The target is a phosphohistidine phosphatase from Gammaproteobacteria.

Target sequence: MKLFLLRHAKSAWRSFENDHDRALSERGLRDAKTLAEHISNSQISFSKILCSTAKRTKETLKIIKENSSYAFKDINYTENLYHASESIMRDIIEETQTDSLLIVSHNPSISGMISYLSGSQVYNFPTCVFACFSLDKKNIDKDVKTEYIIRPKEGKIISLI

Starting binder sequence: QPLSKQERNYLANREASQQIRQLEKQVKAYQQIMKANPGDPRIRQIARAAIMSLRKRMQRLYKREDDDDDEDFDQLLKQQ

Predicted complex (target, then binder):
Amino acid sequence: MKLFLLRHAKSAWRSFENDHDRALSERGLRDAKTLAEHISNSQISFSKILCSTAKRTKETLKIIKENSSYAFKDINYTENLYHASESIMRDIIEETQTDSLLIVSHNPSISGMISYLSGSQVYNFPTCVFACFSLDKKNIDKDVKTEYIIRPKEGKIISLI
Amino acid sequence: QPLSKQERNYLANREASQQIRQLEKQVKAYQQIMKANPGDPRIRQIARAAIMSLRKRMQRLYKREDDDDDEDFDQLLKQQ
């Protein structure tokens, strides 16, 4: 199983709105587009996508869809990923039967899962971090391979491993 | 071993994330009260004031989420 973990792109800060409804910033839109172009150029595809219901995660995913050469047909938006704990995210990963899974969610749990699966000493990965792991979906604690951890910045893809 | 800055920020962000979920639930509850009482200006005024207060608290909790994490991470990479 391939597991992809994506933290939403940078969001805008505005007075008196719900956290759930915060939109992407201009930098966030540009970063998400840079990542989307990389995903399309690398011919990366997802059998299933689980995305938080927050506006910033939906907008990040929308940009990836719009700039992809693939039609992503199995997308589920769930409140369970809105500020999900690592425990909840682990349960979702173990319960999902697919060859490749994308999770679009939030820090701190996205970063906590990346750190745990990679063995990294980094616990706070940036917005729009995109990590790929090869793992056994029956036991995600064993024989995990970190394929890459990347982020878009200033029109470029930066490798974090 | 003392906790690193990264670890301290992670734990603080966990607490903030949990609080944001709780505050969003409270906002939803007040919104339902307003929906159930369309002709009661006193109840609606109380609910609006509560929602405003809750949103100010959420604003404090998430203000640093995007800016501080990205800058701290870039700094960490330069040290490696």

All structures and binding effects described here were computed, not measured.

## Step 1: Y10→K

Y10→K replaced an aromatic ring in the binder's first helix with a flexible, positive side chain. The starting design had no reliable pose, so Y10 had no assignable partners. The variant ranked worse and was dropped. Its pose was also uncertain, leaving the decline unexplained.

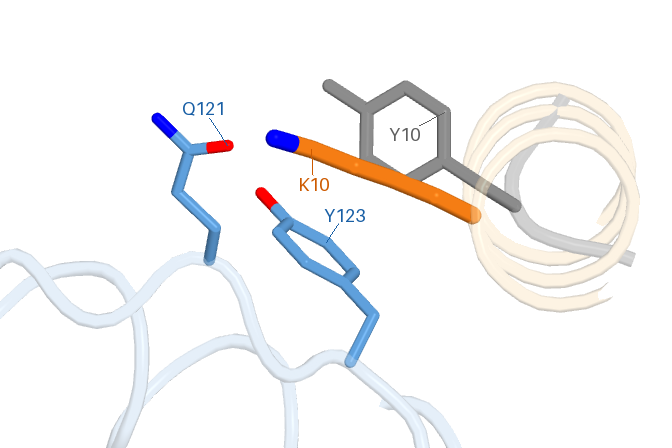
Y10→K near target Q121 and Y123, with the old binder laid onto the new pose, the old side chain gray, the new one orange and target residues blue. These views use one predicted model apiece and draw its polar contacts as dashes; a bond that most other predictions lack is treated as absent in the text.

## Step 2: R55→Q/Q59→G

R55→Q/Q59→G removed a charge and a side chain from the binder's second helix, where neither original residue had dependable contacts. The ranking hardly moved. The model still could not place the binder with confidence, and the starting design remained the running best.

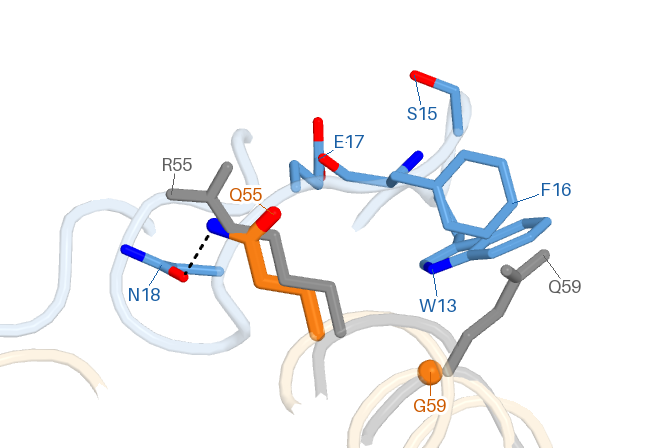
R55→Q/Q59→G beside target W13, S15, F16, E17 and N18.

## Step 3: R14→I/D74→E

R14→I/D74→E altered a residue in each binder helix, neither with established partners. The pair was computed to be roughly neutral. I14 lay against target P108 and E74 formed a salt bridge with target K153, but these chemically sensible contacts brought no clear gain, and neither substitution was kept.

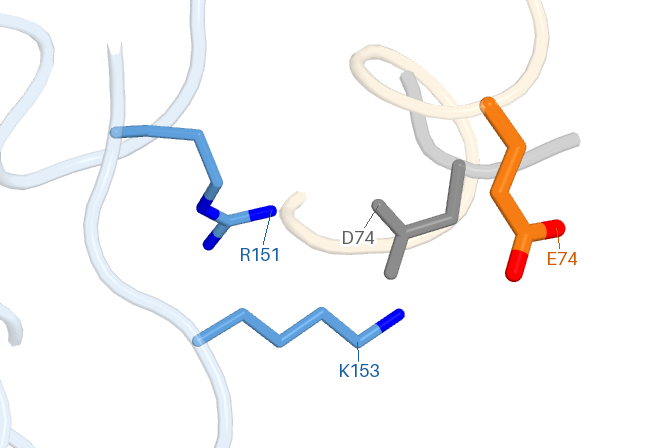
D74→E with target R151 and K153.

## Step 4: F73→I

F73→I exchanged a ring in the binder's second helix, its contacts still undefined, for a branched aliphatic group. Little change in affinity was expected. I73 packed against target V122 and P126, suggesting a site suited to nonpolar side chains, but F73 was retained.

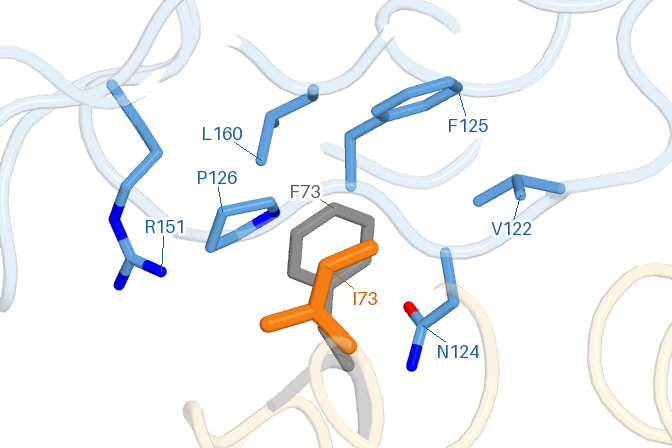
F73→I among target V122, N124, F125, P126, R151 and L160.

## Step 5: Y62→A/D66→E

Y62→A/D66→E shortened one side chain of the binder's second helix and lengthened another. Neither had known partners in the starting design. This variant ranked better and became the running best.

A62 rested against target W13. E66 hydrogen-bonded to the side chain and backbone of target S11, packed against W13 and T127, and formed a salt bridge with R22. Alanine may have made room for the tryptophan while glutamate reached polar groups beyond aspartate's range, although their contributions could not be separated.

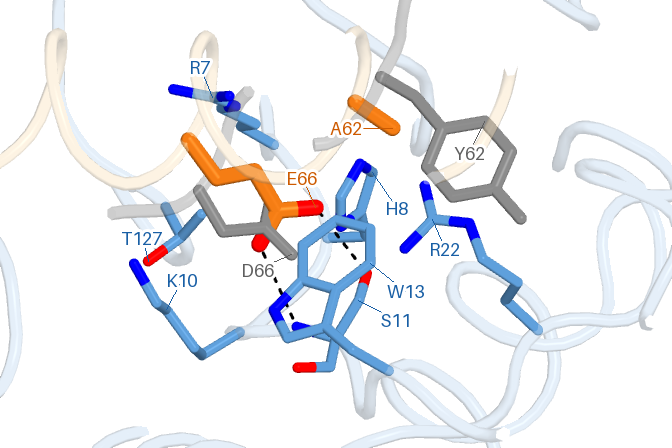
Y62→A/D66→E with target R7, H8, K10, S11, W13, R22 and T127.

## Step 6: R21→L/M58→Q

R21→L/M58→Q involved both binder helices. R21 had packed against target H83 and hydrogen-bonded to its backbone, while M58 had only grazed target N18 and D19. Together the substitutions were expected to enhance affinity, and both were carried forward.

L21 packed against target Y82 and H83, and Q58 hydrogen-bonded to the backbone of target D19. Binder E24 no longer sat close to the like charge of D19, though it lost a hydrogen bond to Y82, and binder E66 lost its bridge to R22. Nonpolar packing on the rings, the new backbone bond and reduced repulsion could each have helped.

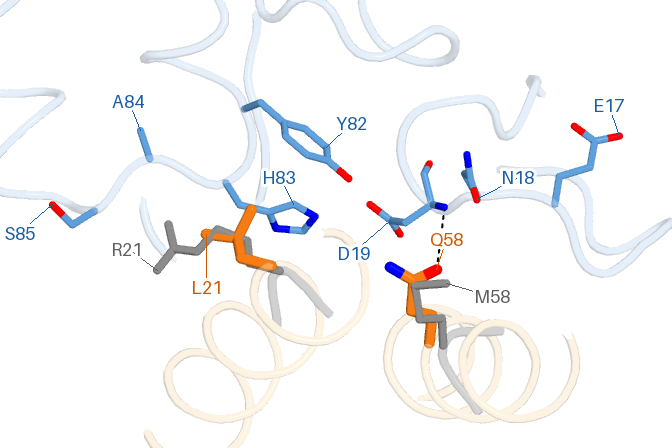
R21→L/M58→Q with target E17, N18, D19, Y82, H83, A84 and S85.

## Step 7: E66→Q/L77→A

In the binder's second helix, E66→Q/L77→A neutralized an acid and trimmed a leucine. E66 had hydrogen-bonded to target K10 and S11 and packed against S11, W13 and T127, whereas L77 had merely brushed target I158 and L160. The combination was computed to be unfavorable and was discarded.

Q66 made only glancing contacts, and A77 remained peripheral. Because glutamine is about the size of glutamate, the loss suggested that this basic region preferred a negative charge, though L77→A may have contributed.

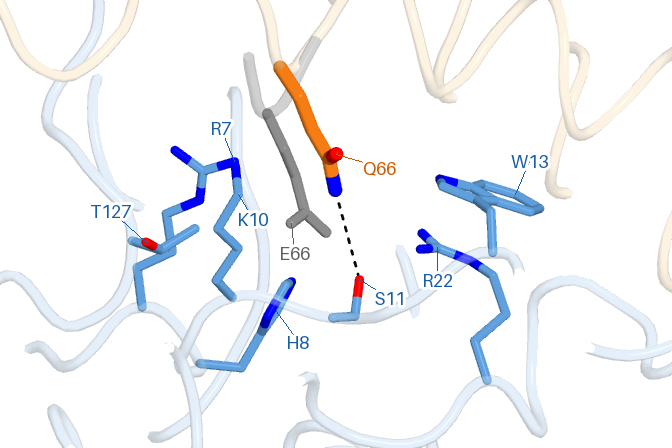
E66→Q with target R7, H8, K10, S11, W13, R22 and T127.

## Step 8: R55→H/K56→Q

R55→H/K56→Q replaced neighboring basic residues in the binder's second helix. Both had lain against target F16, and R55 had also touched E17 and hydrogen-bonded to N18. The variant ranked about level with the running best and was not adopted. Both new residues still packed on F16, with H55 also touching E17 and N18, so packing probably mattered more here than charge.

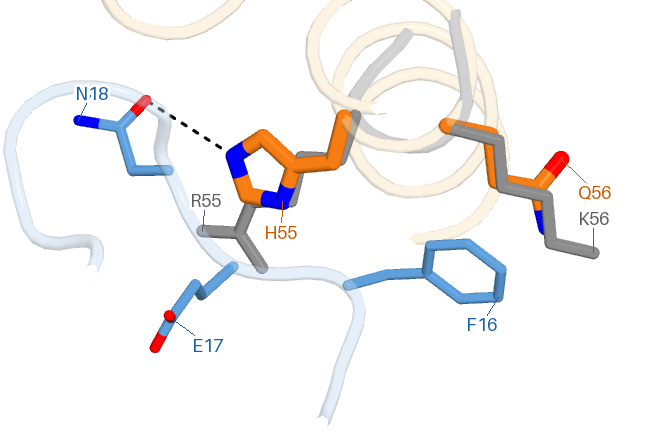
R55→H/K56→Q beside target F16, E17 and N18.

## Step 9: Q59→K/E66→R

Q59→K/E66→R added positive charge to the binder's second helix. Q59 had packed against target W13 and F16, and E66 had held the target loop around S11. A reduction in affinity was expected, so the running best stood.

K59 kept W13 but lost F16, and R66 found no stable partner. Arginine was plausibly repelled near target R7 and K10, although the lost F16 packing could also have counted.

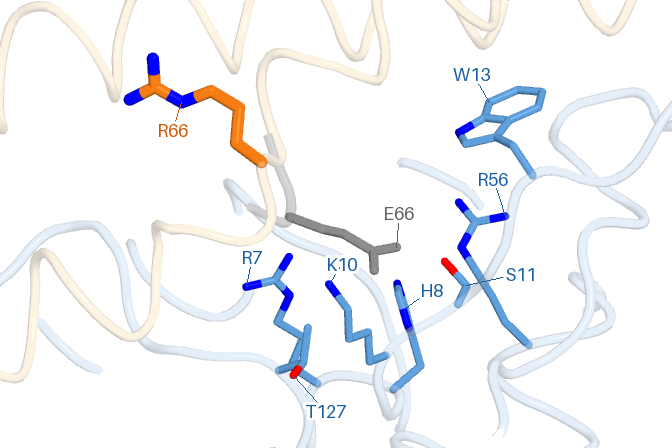
E66→R with target R7, H8, K10, S11, W13, R56 and T127.

## Step 10: D70→E

D70→E lengthened an acid in the binder's second helix by one methylene group. D70 had formed salt bridges with target K10 and R27 and hydrogen bonds with T127. The substitution was computed to be favorable and joined the running best.

E70 kept R27 and reached target R151 and K153, giving up K10 and T127. Binder E66 now paired with K10, while binder D74 lost its bridge to R151. The extra reach apparently distributed the binder's acids better across this basic surface.

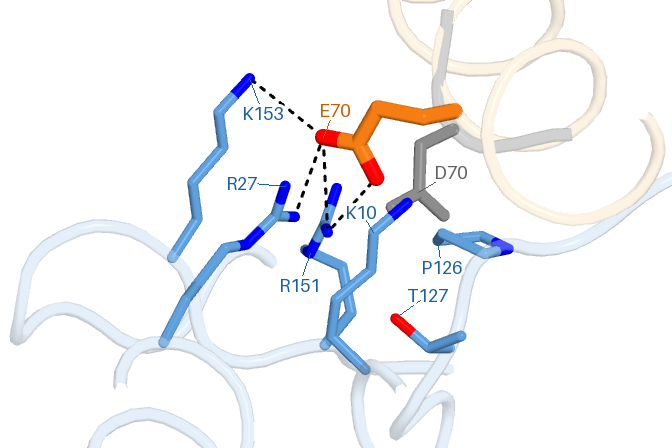
D70→E with target K10, R27, P126, T127, R151 and K153.

## Step 11: K63→Y

K63→Y put an aromatic ring in the binder's second helix where lysine had packed against target W13. The design ranked far worse, and lysine stayed. Y63 still touched W13. Elsewhere, binder L77 gained packing on target L160 and binder R55 lost packing on N18, small shifts that did not explain so large a decline.

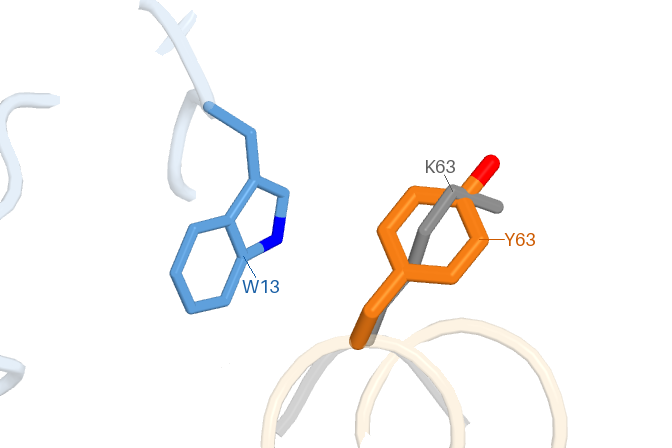
K63→Y beside target W13.

## Step 12: A36→D/L76→Y

A36→D/L76→Y changed a residue in the binder's first helix that had no steady target contact, and one in the second that packed against target V122 and L160. The result ranked better and became the running best.

D36 stayed clear of the target, while Y76 packed against target Q121 and V122. Binder Q6 gained packing on Y123, and binder D74 recovered its bridge to R151. Tyrosine's broad ring and hydroxyl may have suited this partly polar patch, but an indirect effect of D36 could not be excluded.

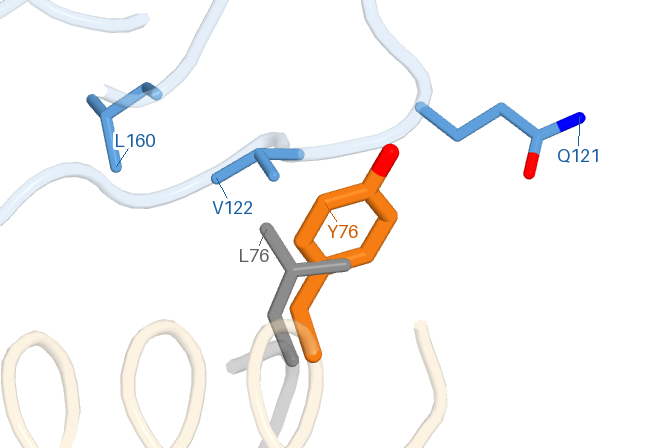
L76→Y with target Q121, V122 and L160.

## Step 13: E24→H/E66→N

E24→H/E66→N removed an acid from each binder helix. E24 had touched target N18 and hydrogen-bonded to the D19 backbone, and E66 had engaged target K10, S11, W13 and T127. The pair was expected to reduce affinity sharply and was rejected.

H24 shifted to target H20 and Y82, and N66 made only a hydrogen bond to target R7. Binder Q59 also lost its W13 backbone bond and F16 packing. Like glutamine and arginine, asparagine failed to reproduce glutamate's contacts, suggesting that both length and charge mattered, though each had been tested alongside another substitution.

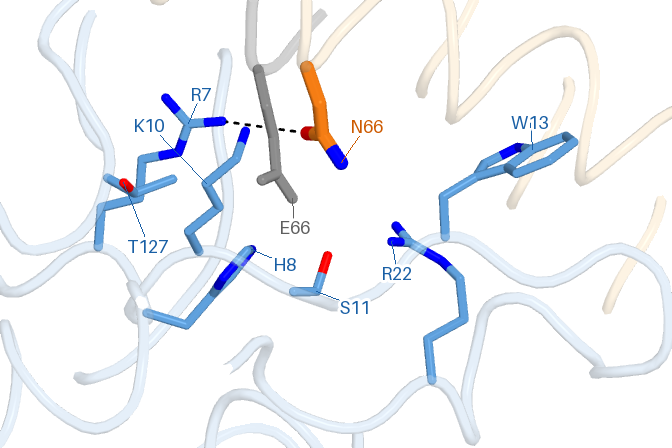
E66→N with target R7, H8, K10, S11, W13, R22 and T127.

## Step 14: E65→M/D72→V

E65→M/D72→V made two acidic positions in the binder's second helix nonpolar. E65 had formed a salt bridge with target R7, and D72 a hydrogen bond with target N124. The computed effect was strongly unfavorable, and neither substitution was kept. M65 only skimmed target N107, while V72 packed against N124. Nonpolar contact presumably could not replace the lost polar interactions.

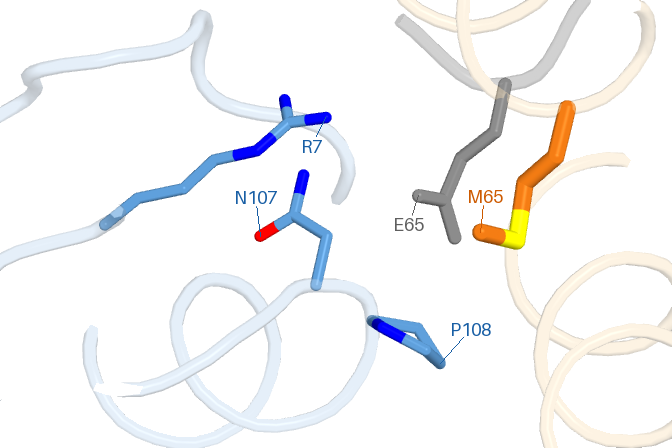
E65→M with target R7, N107 and P108.

## Step 15: E7→D/E65→A

E7→D/E65→A shortened a side chain in each binder helix. E7 had packed against target Y123, and E65 had paired with target R7. The variant ranked much worse, leaving the running best unchanged.

D7 scarcely reached Y123, A65 had no lasting contact, and binder Q6 also lost its packing on Y123. Both variants lacking E65 had fared badly, which pointed to the R7 salt bridge, though weaker packing on Y123 may have shared the cost here.

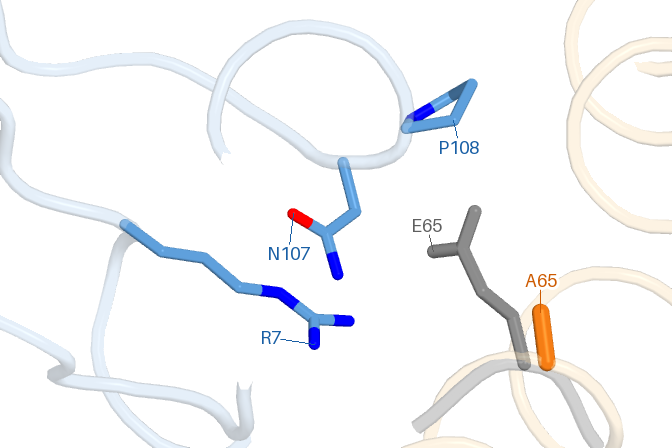
E65→A with target R7, N107 and P108.

## What the predictions favor

The overall best came from step 12 and carried R21→L/A36→D/M58→Q/Y62→A/D66→E/D70→E/L76→Y. It ranked far better than the start, with a confidently predicted interface.

Final binder sequence: QPLSKQERNYLANREASQQILQLEKQVKAYQQIMKDNPGDPRIRQIARAAIMSLRKRQQRLAKREEDDDEEDFDQYLKQQ

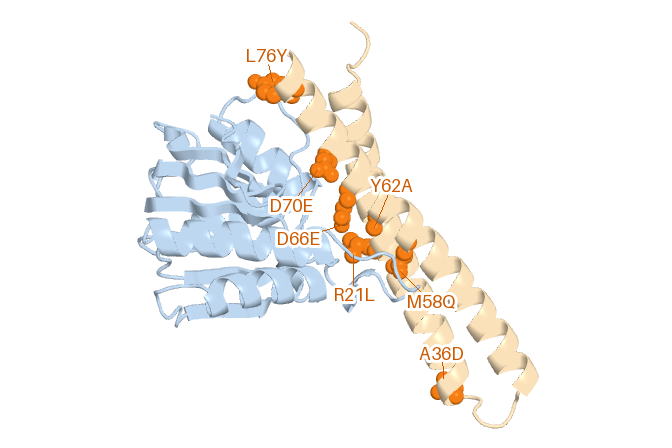
The final complex, with the target pale blue, the binder pale orange and side chains that differ from the start as orange spheres.

The predictions favored an acidic stretch on the binder's second helix facing the target's basic residues. Binder E65 and D69 paired with target R7, E66 and D67 with K10, E70 with R27 and R151, and D74 with R151 and K153. Glutamate's reach was preferred at position 70 and probably at 66, where it also bonded to target S11.

Around these charges, the favored design placed small A62 and flexible K63 against target W13, Q59 across W13 and F16, and a hydrogen-bonding Q58 at the D19 backbone. Nonpolar L21 met target Y82 and H83, and aromatic Y76 covered Q121 and V122. Binder Y10 packed on target P108, G112 and Y123 and bonded to E86, while F73 lay against F125 and P126. Positions 55 and 56 tolerated other side chains that kept contact with target F16.

The predictions argued against tyrosine at binder position 63 and lysine at 10. From paired substitutions, they also discouraged neutral or positive residues at 66 and nonpolar ones at 65.